The starting design was a 64-residue minibinder made of two helices joined by a loop, set against the chemotaxis protein CheY from Bacteroidota. All structures and binding effects described here were model predictions, and experiments might show something different.

Target sequence: MKSKHLLIVDDEPAILKLLQFILSKDYTVTLKNNGLEAVLWLEEGNKPDLIILDINMPYFNGQEFFKSLKVSGLFQEIPVIILTGHTDIDQLKADLQFPVAAIIPKPFNPSILQNAVKSFARSRSEIF

Starting binder: MSERTVEELSEAMLELIDEAMEVFDEAEEEGDFDFEDDEEMQSLFEQLWELQEEWFAARAREAQ

Backbone model:
Amino acid sequence: MKSKHLLIVDDEPAILKLLQFILSKDYTVTLKNNGLEAVLWLEEGNKPDLIILDINMPYFNGQEFFKSLKVSGLFQEIPVIILTGHTDIDQLKADLQFPVAAIIPKPFNPSILQNAVKSFARSRSEIF
Amino acid sequence: MSERTVEELSEAMLELIDEAMEVFDEAEEEGDFDFEDDEEMQSLFEQLWELQEEWFAARAREAQ
Repeated sequence: MKSKHLLIVDDEPAILKLLQFILSKDYTVTLKNNGLEAVLWLEEGNKPDLIILDINMPYFNGQEFFKSLKVSGLFQEIPVIILTGHTDIDQLKADLQFPVAAIIPKPFNPSILQNAVKSFARSRSEIF
Repeated sequence: MSERTVEELSEAMLELIDEAMEVFDEAEEEGDFDFEDDEEMQSLFEQLWELQEEWFAARAREAQ
């Protein structure tokens, strides 16, 4: 009955608009265009069902943000899908030190992203 | 050497997304829209892919 809530964090307006376009029909979507606003939104007591995070935002350490989520008692179980531009995927996985739901390179195929979101938002909450 | 800036590429991507939204809005009236089956939508997503590649190259140049 109630749609799942996605937090999307990316500094590029076109990426935010694209993700809103492809996801808002099925999900409640909150967009943040920088890491500080995402942190503030979470600190206000908001808890999304899944986070899509651009690891390579300027002026913000996306890897440290990811790690802080995973050591938090409030947020550690929220699946995180990472969007990344130029990171060696295997090296990024090693550097993150915690499991990530998916790592999707930029440029990305919208259908692949939609399927990843469906997989991780559904399987966490929808098992009978 | 007519390389586009990060800002110019961002605007080009926004315009393509507006076009994709128009294609989606027309198809949504029929109900069962599937992005993967719509040739016009797939063409727009391919153009978005190319713009994203160009955008990352521009961002790297501007970061020096």

The binder's first helix lay along a target helix, with M13, L14 and I17 covering target A14, and A20, M21 and F24 gathered around target F21. Binder S10 hydrogen-bonded to target E12, and binder D18 formed a salt bridge with target K17. From the binder's loop, F35 reached target F21 and Q114, and E36 touched target S111. The second helix ran over target K106 to P110, and its R59 paired with target D11. Each variant was built from, and compared with, the best design up to that point, called the parent sequence.

## Variant 1: E36H

The predicted affinity of E36H came out behind that of the parent sequence. Binder E36 had rested against target S111, but the histidine variant could not be placed reliably, so the cause remained unclear. The mutation was discarded.

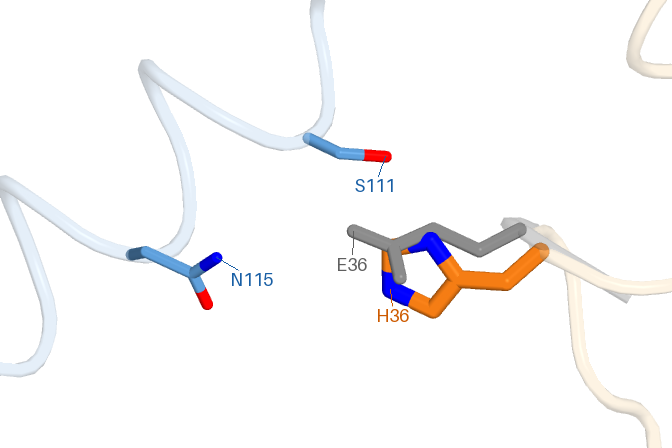
E36H near target S111 and N115, with the variant laid onto the earlier pose (old side chain gray, new one orange, target residues blue). Throughout, dashed lines are the polar contacts of just the one model drawn; only those that persist from model to model count as bonds in the text.

## Variant 2: A20L and E36R

Together, A20L and E36R weakened predicted binding. Binder A20 had sat against target F21, and E36 against target S111. Leucine may have crowded the aromatic ring, but the docking was uncertain and neither mutation was isolated. Both were dropped.

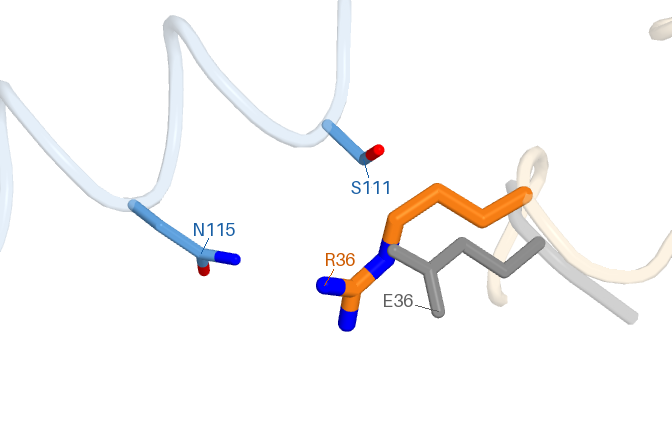
E36R beside target S111 and N115.

## Variant 3: F24Y and E46A

Under F24Y and E46A, the computed affinity moved upward. Binder Y24 packed against target F21 as the phenylalanine had, keeping the ring while adding a hydroxyl. Binder position 46, in the second helix, made no lasting target contact before or after. The contacts did not explain the gain, although alanine generally favors helices. Both mutations entered the parent sequence.

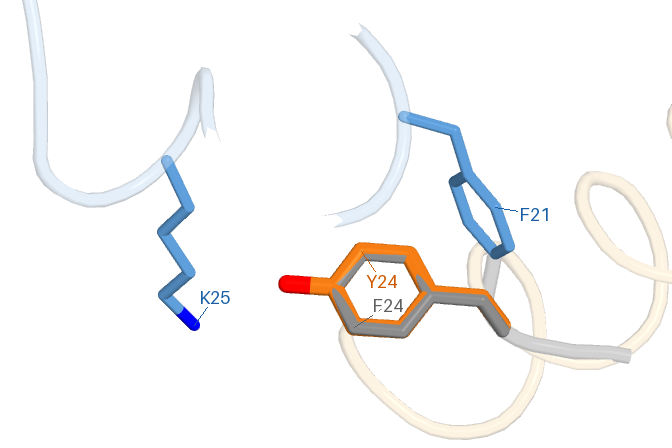
F24Y with target F21 and K25.

## Variant 4: E28K and E36K

The variant carrying E28K and E36K was predicted to be a roughly equivalent binder. Binder E28 had only grazed target K25, and K28 found no regular partner. Binder K36 gave up the glutamate's hydrogen bond to target S111 and merely brushed that residue. Tolerance of both charge reversals suggested that these contacts were peripheral. Neither mutation was kept.

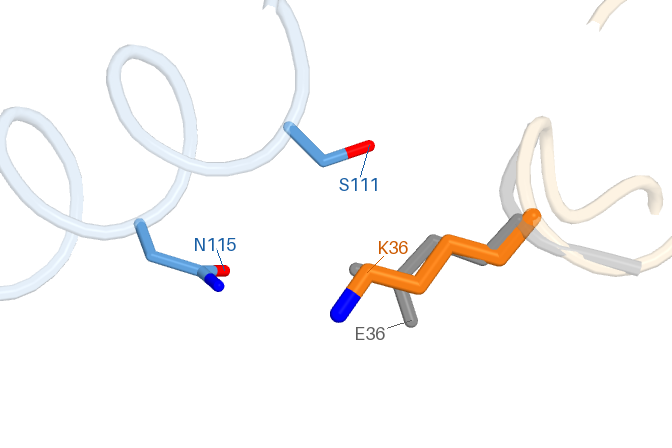
E36K beside target S111 and N115.

## Variant 5: S10A and F45S

With S10A and F45S, the binder was expected to bind much less tightly. Alanine removed the hydroxyl that had bonded to target E12, and serine removed a second-helix ring that had packed against target F21 and P110. No dependable binding mode emerged, and either loss could have been responsible. The parent sequence was retained.

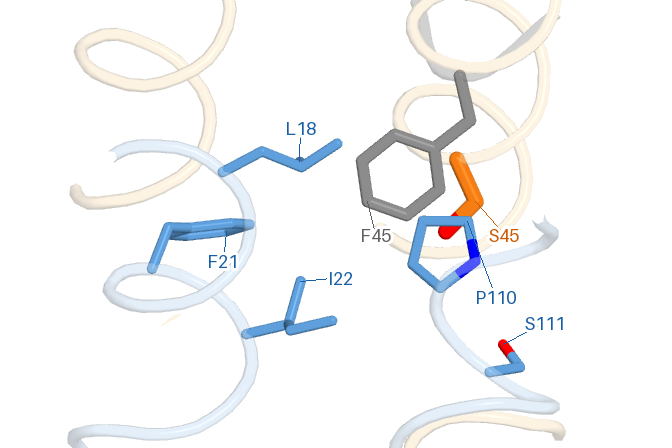
F45S among target L18, F21, I22, P110 and S111.

## Variant 6: F45S and F56D

For F45S with F56D, the predicted verdict was a large loss. The binder again gave up its ring against target F21 and P110, while an aspartate replaced the ring lying on target G85. The complex was too uncertain to interpret. The recurrence of F45S suggested a need for hydrophobic bulk there, without isolating it. Both mutations were set aside.

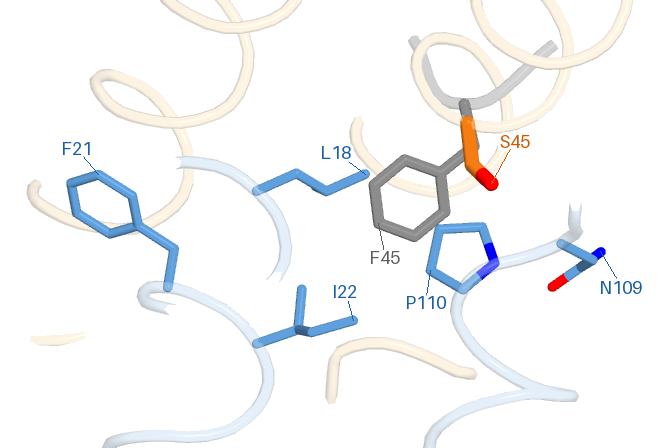
F45S with target L18, F21, I22, N109 and P110.

## Variant 7: I17L and F35Y

The modelled affinity of I17L with F35Y fell far behind that of the parent sequence. Binder I17 had fitted among target A14, K17 and L18, and F35 had contacted target F21 and Q114. Shifted branching or an added hydroxyl may have disturbed a close fit, but no trustworthy pose was available to tell. Neither was carried forward.

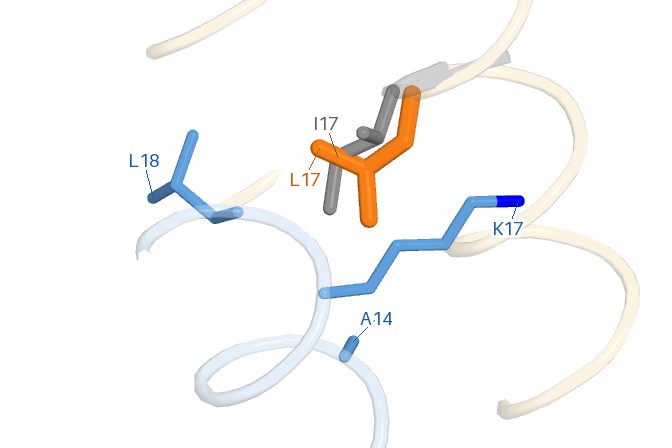
I17L against target A14, K17 and L18.

## Variant 8: E36R and L48Y

E36R and L48Y sharply weakened computed binding. Binder R36 still touched target S111, without the hydrogen bond. In the second helix, L48 had only skimmed target L18, whereas Y48 packed on target A14, I15 and L18 and hydrogen-bonded to the I15 backbone. Binder Y24, F45 and W49 also gained contacts, with target K25, L18 and I15 respectively.

However, binder S10 lost its bond to target E12, and binder Q52 and E53 left target P107. The bulky tyrosine may have shifted the binder at the expense of these contacts, though R36 could also have contributed. The pair was discarded.

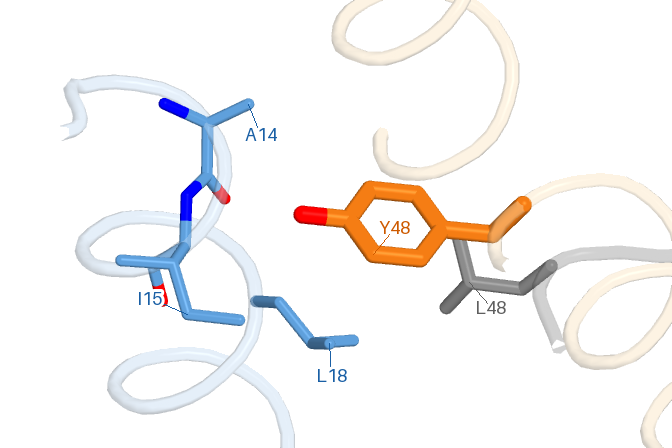
L48Y with target A14, I15 and L18.

## Variant 9: A20K and E53R

Under A20K and E53R, the predicted affinity moved steeply downward. Long, positive side chains replaced residues that had packed on target F21 and P107, respectively. Both nonpolar surfaces plausibly made poor partners for them, but the binder's position was unresolved. The parent sequence stood.

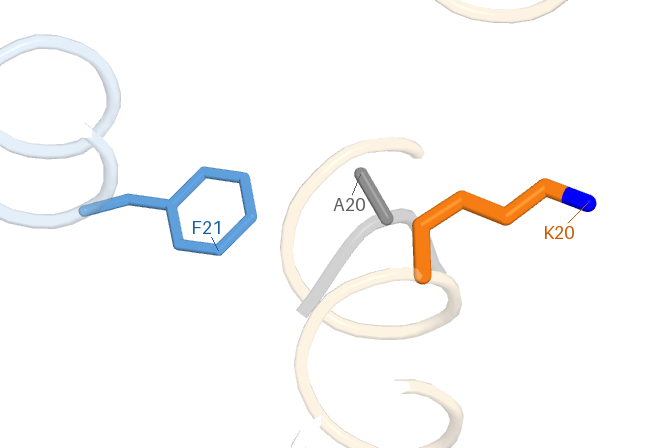
A20K beside target F21, with the variant laid onto the earlier pose.

## Variant 10: A20V and Y24E

The A20V and Y24E variant was modelled as a much weaker binder. Both first-helix positions had packed against target F21. Valine added branched bulk, and glutamate exchanged an aromatic partner for a charge. Either could have spoiled that packing, although no reliable structure showed it. Both were dropped.

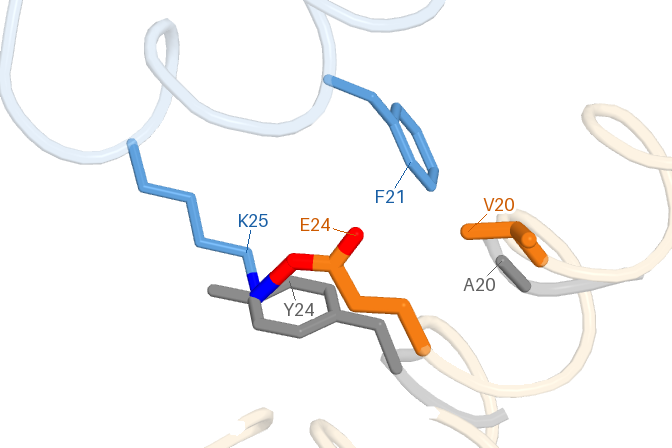
Y24E and A20V with target F21 and K25.

## Variant 11: F45Y and R59Y

With F45Y and R59Y, the binder was expected to bind far less tightly. A hydroxyl was added to the ring facing target F21 and P110. Meanwhile, the binder lost the arginine that had formed a salt bridge with target D11 and a hydrogen bond to the target N56 backbone. The pose was uncertain and the two effects were inseparable. Neither mutation was kept.

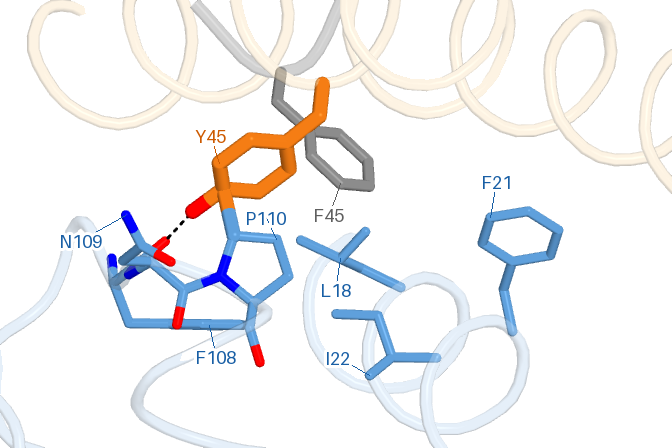
F45Y among target L18, F21, I22, F108, N109 and P110.

## Variant 12: L14F and F45Y

L14F with F45Y was judged a large loss in predicted binding. Binder L14 had lain on target A14 and K17, where a rigid ring might have fitted poorly. Again no clear pose emerged. With serine and tyrosine both appearing only in unfavorable pairs, binder position 45 seemed to prefer a fully nonpolar side chain. The parent sequence was unchanged.

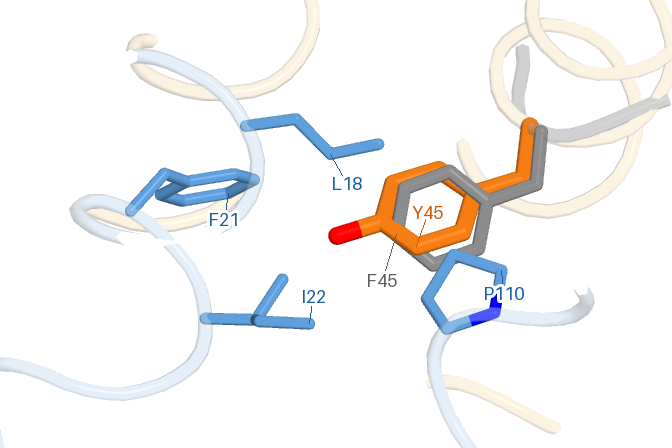
F45Y near target L18, F21, I22 and P110, with the variant laid onto the earlier pose.

## Variant 13: L14P and M41I

The computed affinity of L14P with M41I came out far behind. Proline lacks a backbone NH and probably distorted the first helix where it met target A14 and K17. In the second helix, branched isoleucine replaced a flexible methionine that had touched target F21. The model could not settle on a pose, and both mutations were discarded.

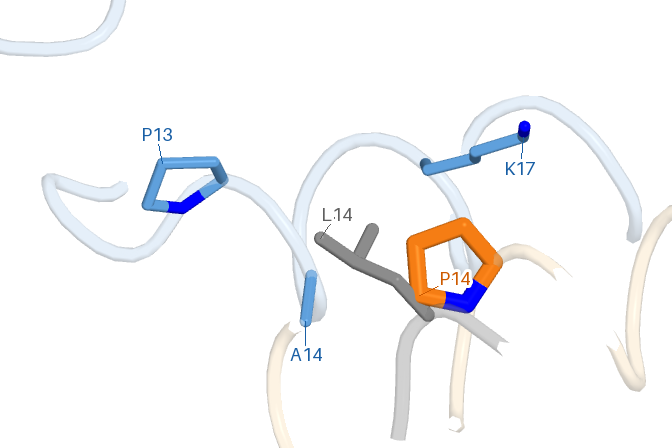
L14P with target P13, A14 and K17.

## Variant 14: V6H

V6H left predicted binding essentially as it was. Neither valine nor histidine at this early first-helix position engaged the target consistently. Binder R59 lost its hydrogen bond to the target N56 backbone at no evident cost. The mutation was not adopted.

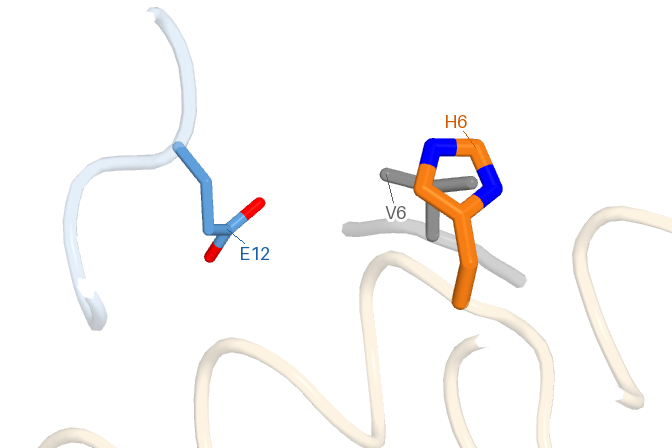
V6H near target E12.

## Variant 15: F56Q

Under F56Q, the modelled affinity rose. Binder F56, late in the second helix, had lain on target G85. The glutamine instead packed against target K106 and hydrogen-bonded to its backbone, while binder Q52 gained contact with target F108. A flexible, neutral polar side chain apparently suited these loops better than a ring. F56Q joined the parent sequence.

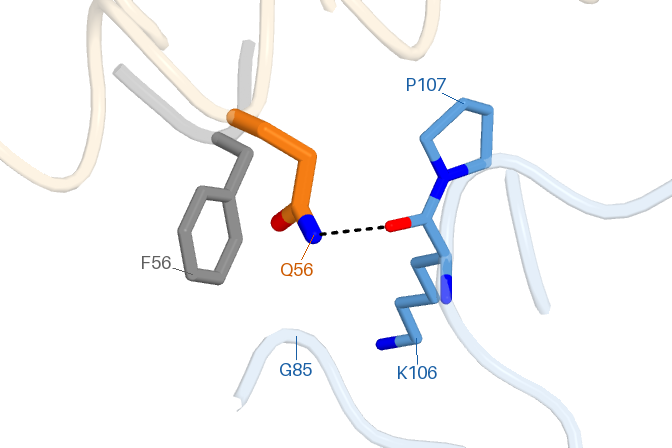
F56Q with target G85, K106 and P107.

## Variant 16: F35R

The F35R variant was predicted to be a far weaker binder. In the binder's loop, F35 had packed against target F21 and I22, but arginine held no contact. Binder A20 and M41 also left target F21, and binder S10 lost its bond to target E12. New contacts from binder F45 to target L18, and from binder W49 to target I15 and the F108 backbone, did not compensate. This single mutation suggested that the ring anchored the surrounding hydrophobic cluster. It was discarded.

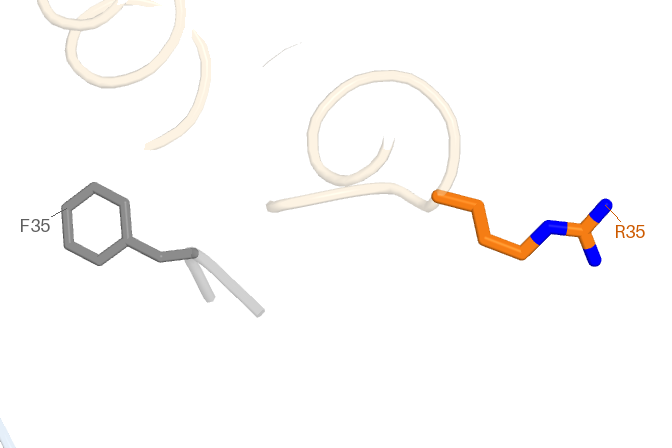
F35R, with the old binder laid onto the new pose and no target residue close enough to be drawn.

## Variant 17: E53A and W55L

With E53A and W55L, the binder was expected to bind more tightly. Binder A53 kept the contact with target P107. Binder L55 still packed on target E12, without the tryptophan's hydrogen bond, and binder R59 gained a salt bridge to E12. Binder W49 left target F108, and binder Q56 and R59 lost their bonds to the target K106 and N56 backbones, respectively. The smaller side chains may have let R59 reach the second acid, but neither was tested alone. Both were kept.

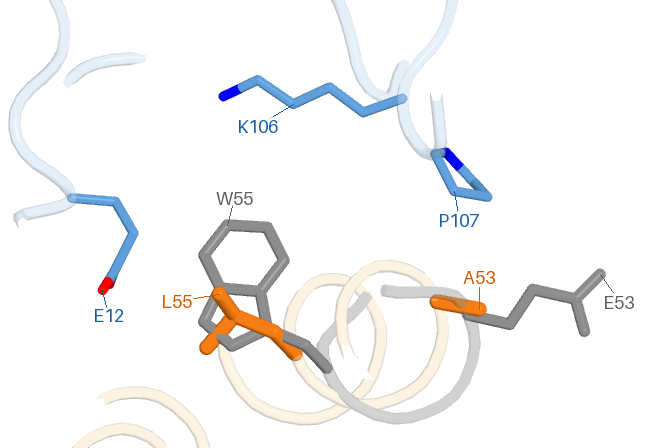
W55L and E53A with target E12, K106 and P107.

## The final design

The best design carried F24Y, E46A, E53A, W55L and F56Q. Its interface was modelled with confidence, and it was predicted to bind far better than the starting design.

Final binder: MSERTVEELSEAMLELIDEAMEVYDEAEEEGDFDFEDDEEMQSLFAQLWELQAELQAARAREAQ

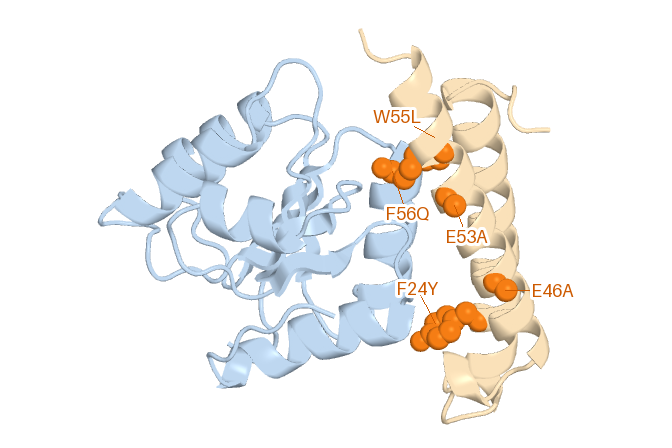
The final complex, with the target in pale blue, the binder in pale orange and side chains that differ from the start as orange spheres.

## What the predictions favored

The predictions favored a nonpolar cluster around target F21, formed by binder A20, M21, Y24, F35, M41 and F45. They favored aromatic rings at 24, 35 and 45 and a small residue at 20, with the evidence clearest for F35. Aliphatic L14 and I17 on the binder covered the nearby target helix, beside the salt bridge from binder D18 to target K17.

At target D11 and E12, the favored design offered hydrogen bonding from binder S10, a positive R59 and a compact L55. Along target K106 to F108, it used uncharged binder residues: W49, Q52, A53 and Q56. Binder positions 6 and 28 appeared tolerant, and position 36 gave mixed results.

The predictions argued against charged or polar groups in the F21 cluster, added bulk at binder positions 14, 20 and 48, proline within the first helix, and removal of S10 or R59. Most of these cautions rested on paired mutations and were therefore tentative. New contacts alone did not signal better predicted binding when established ones were displaced.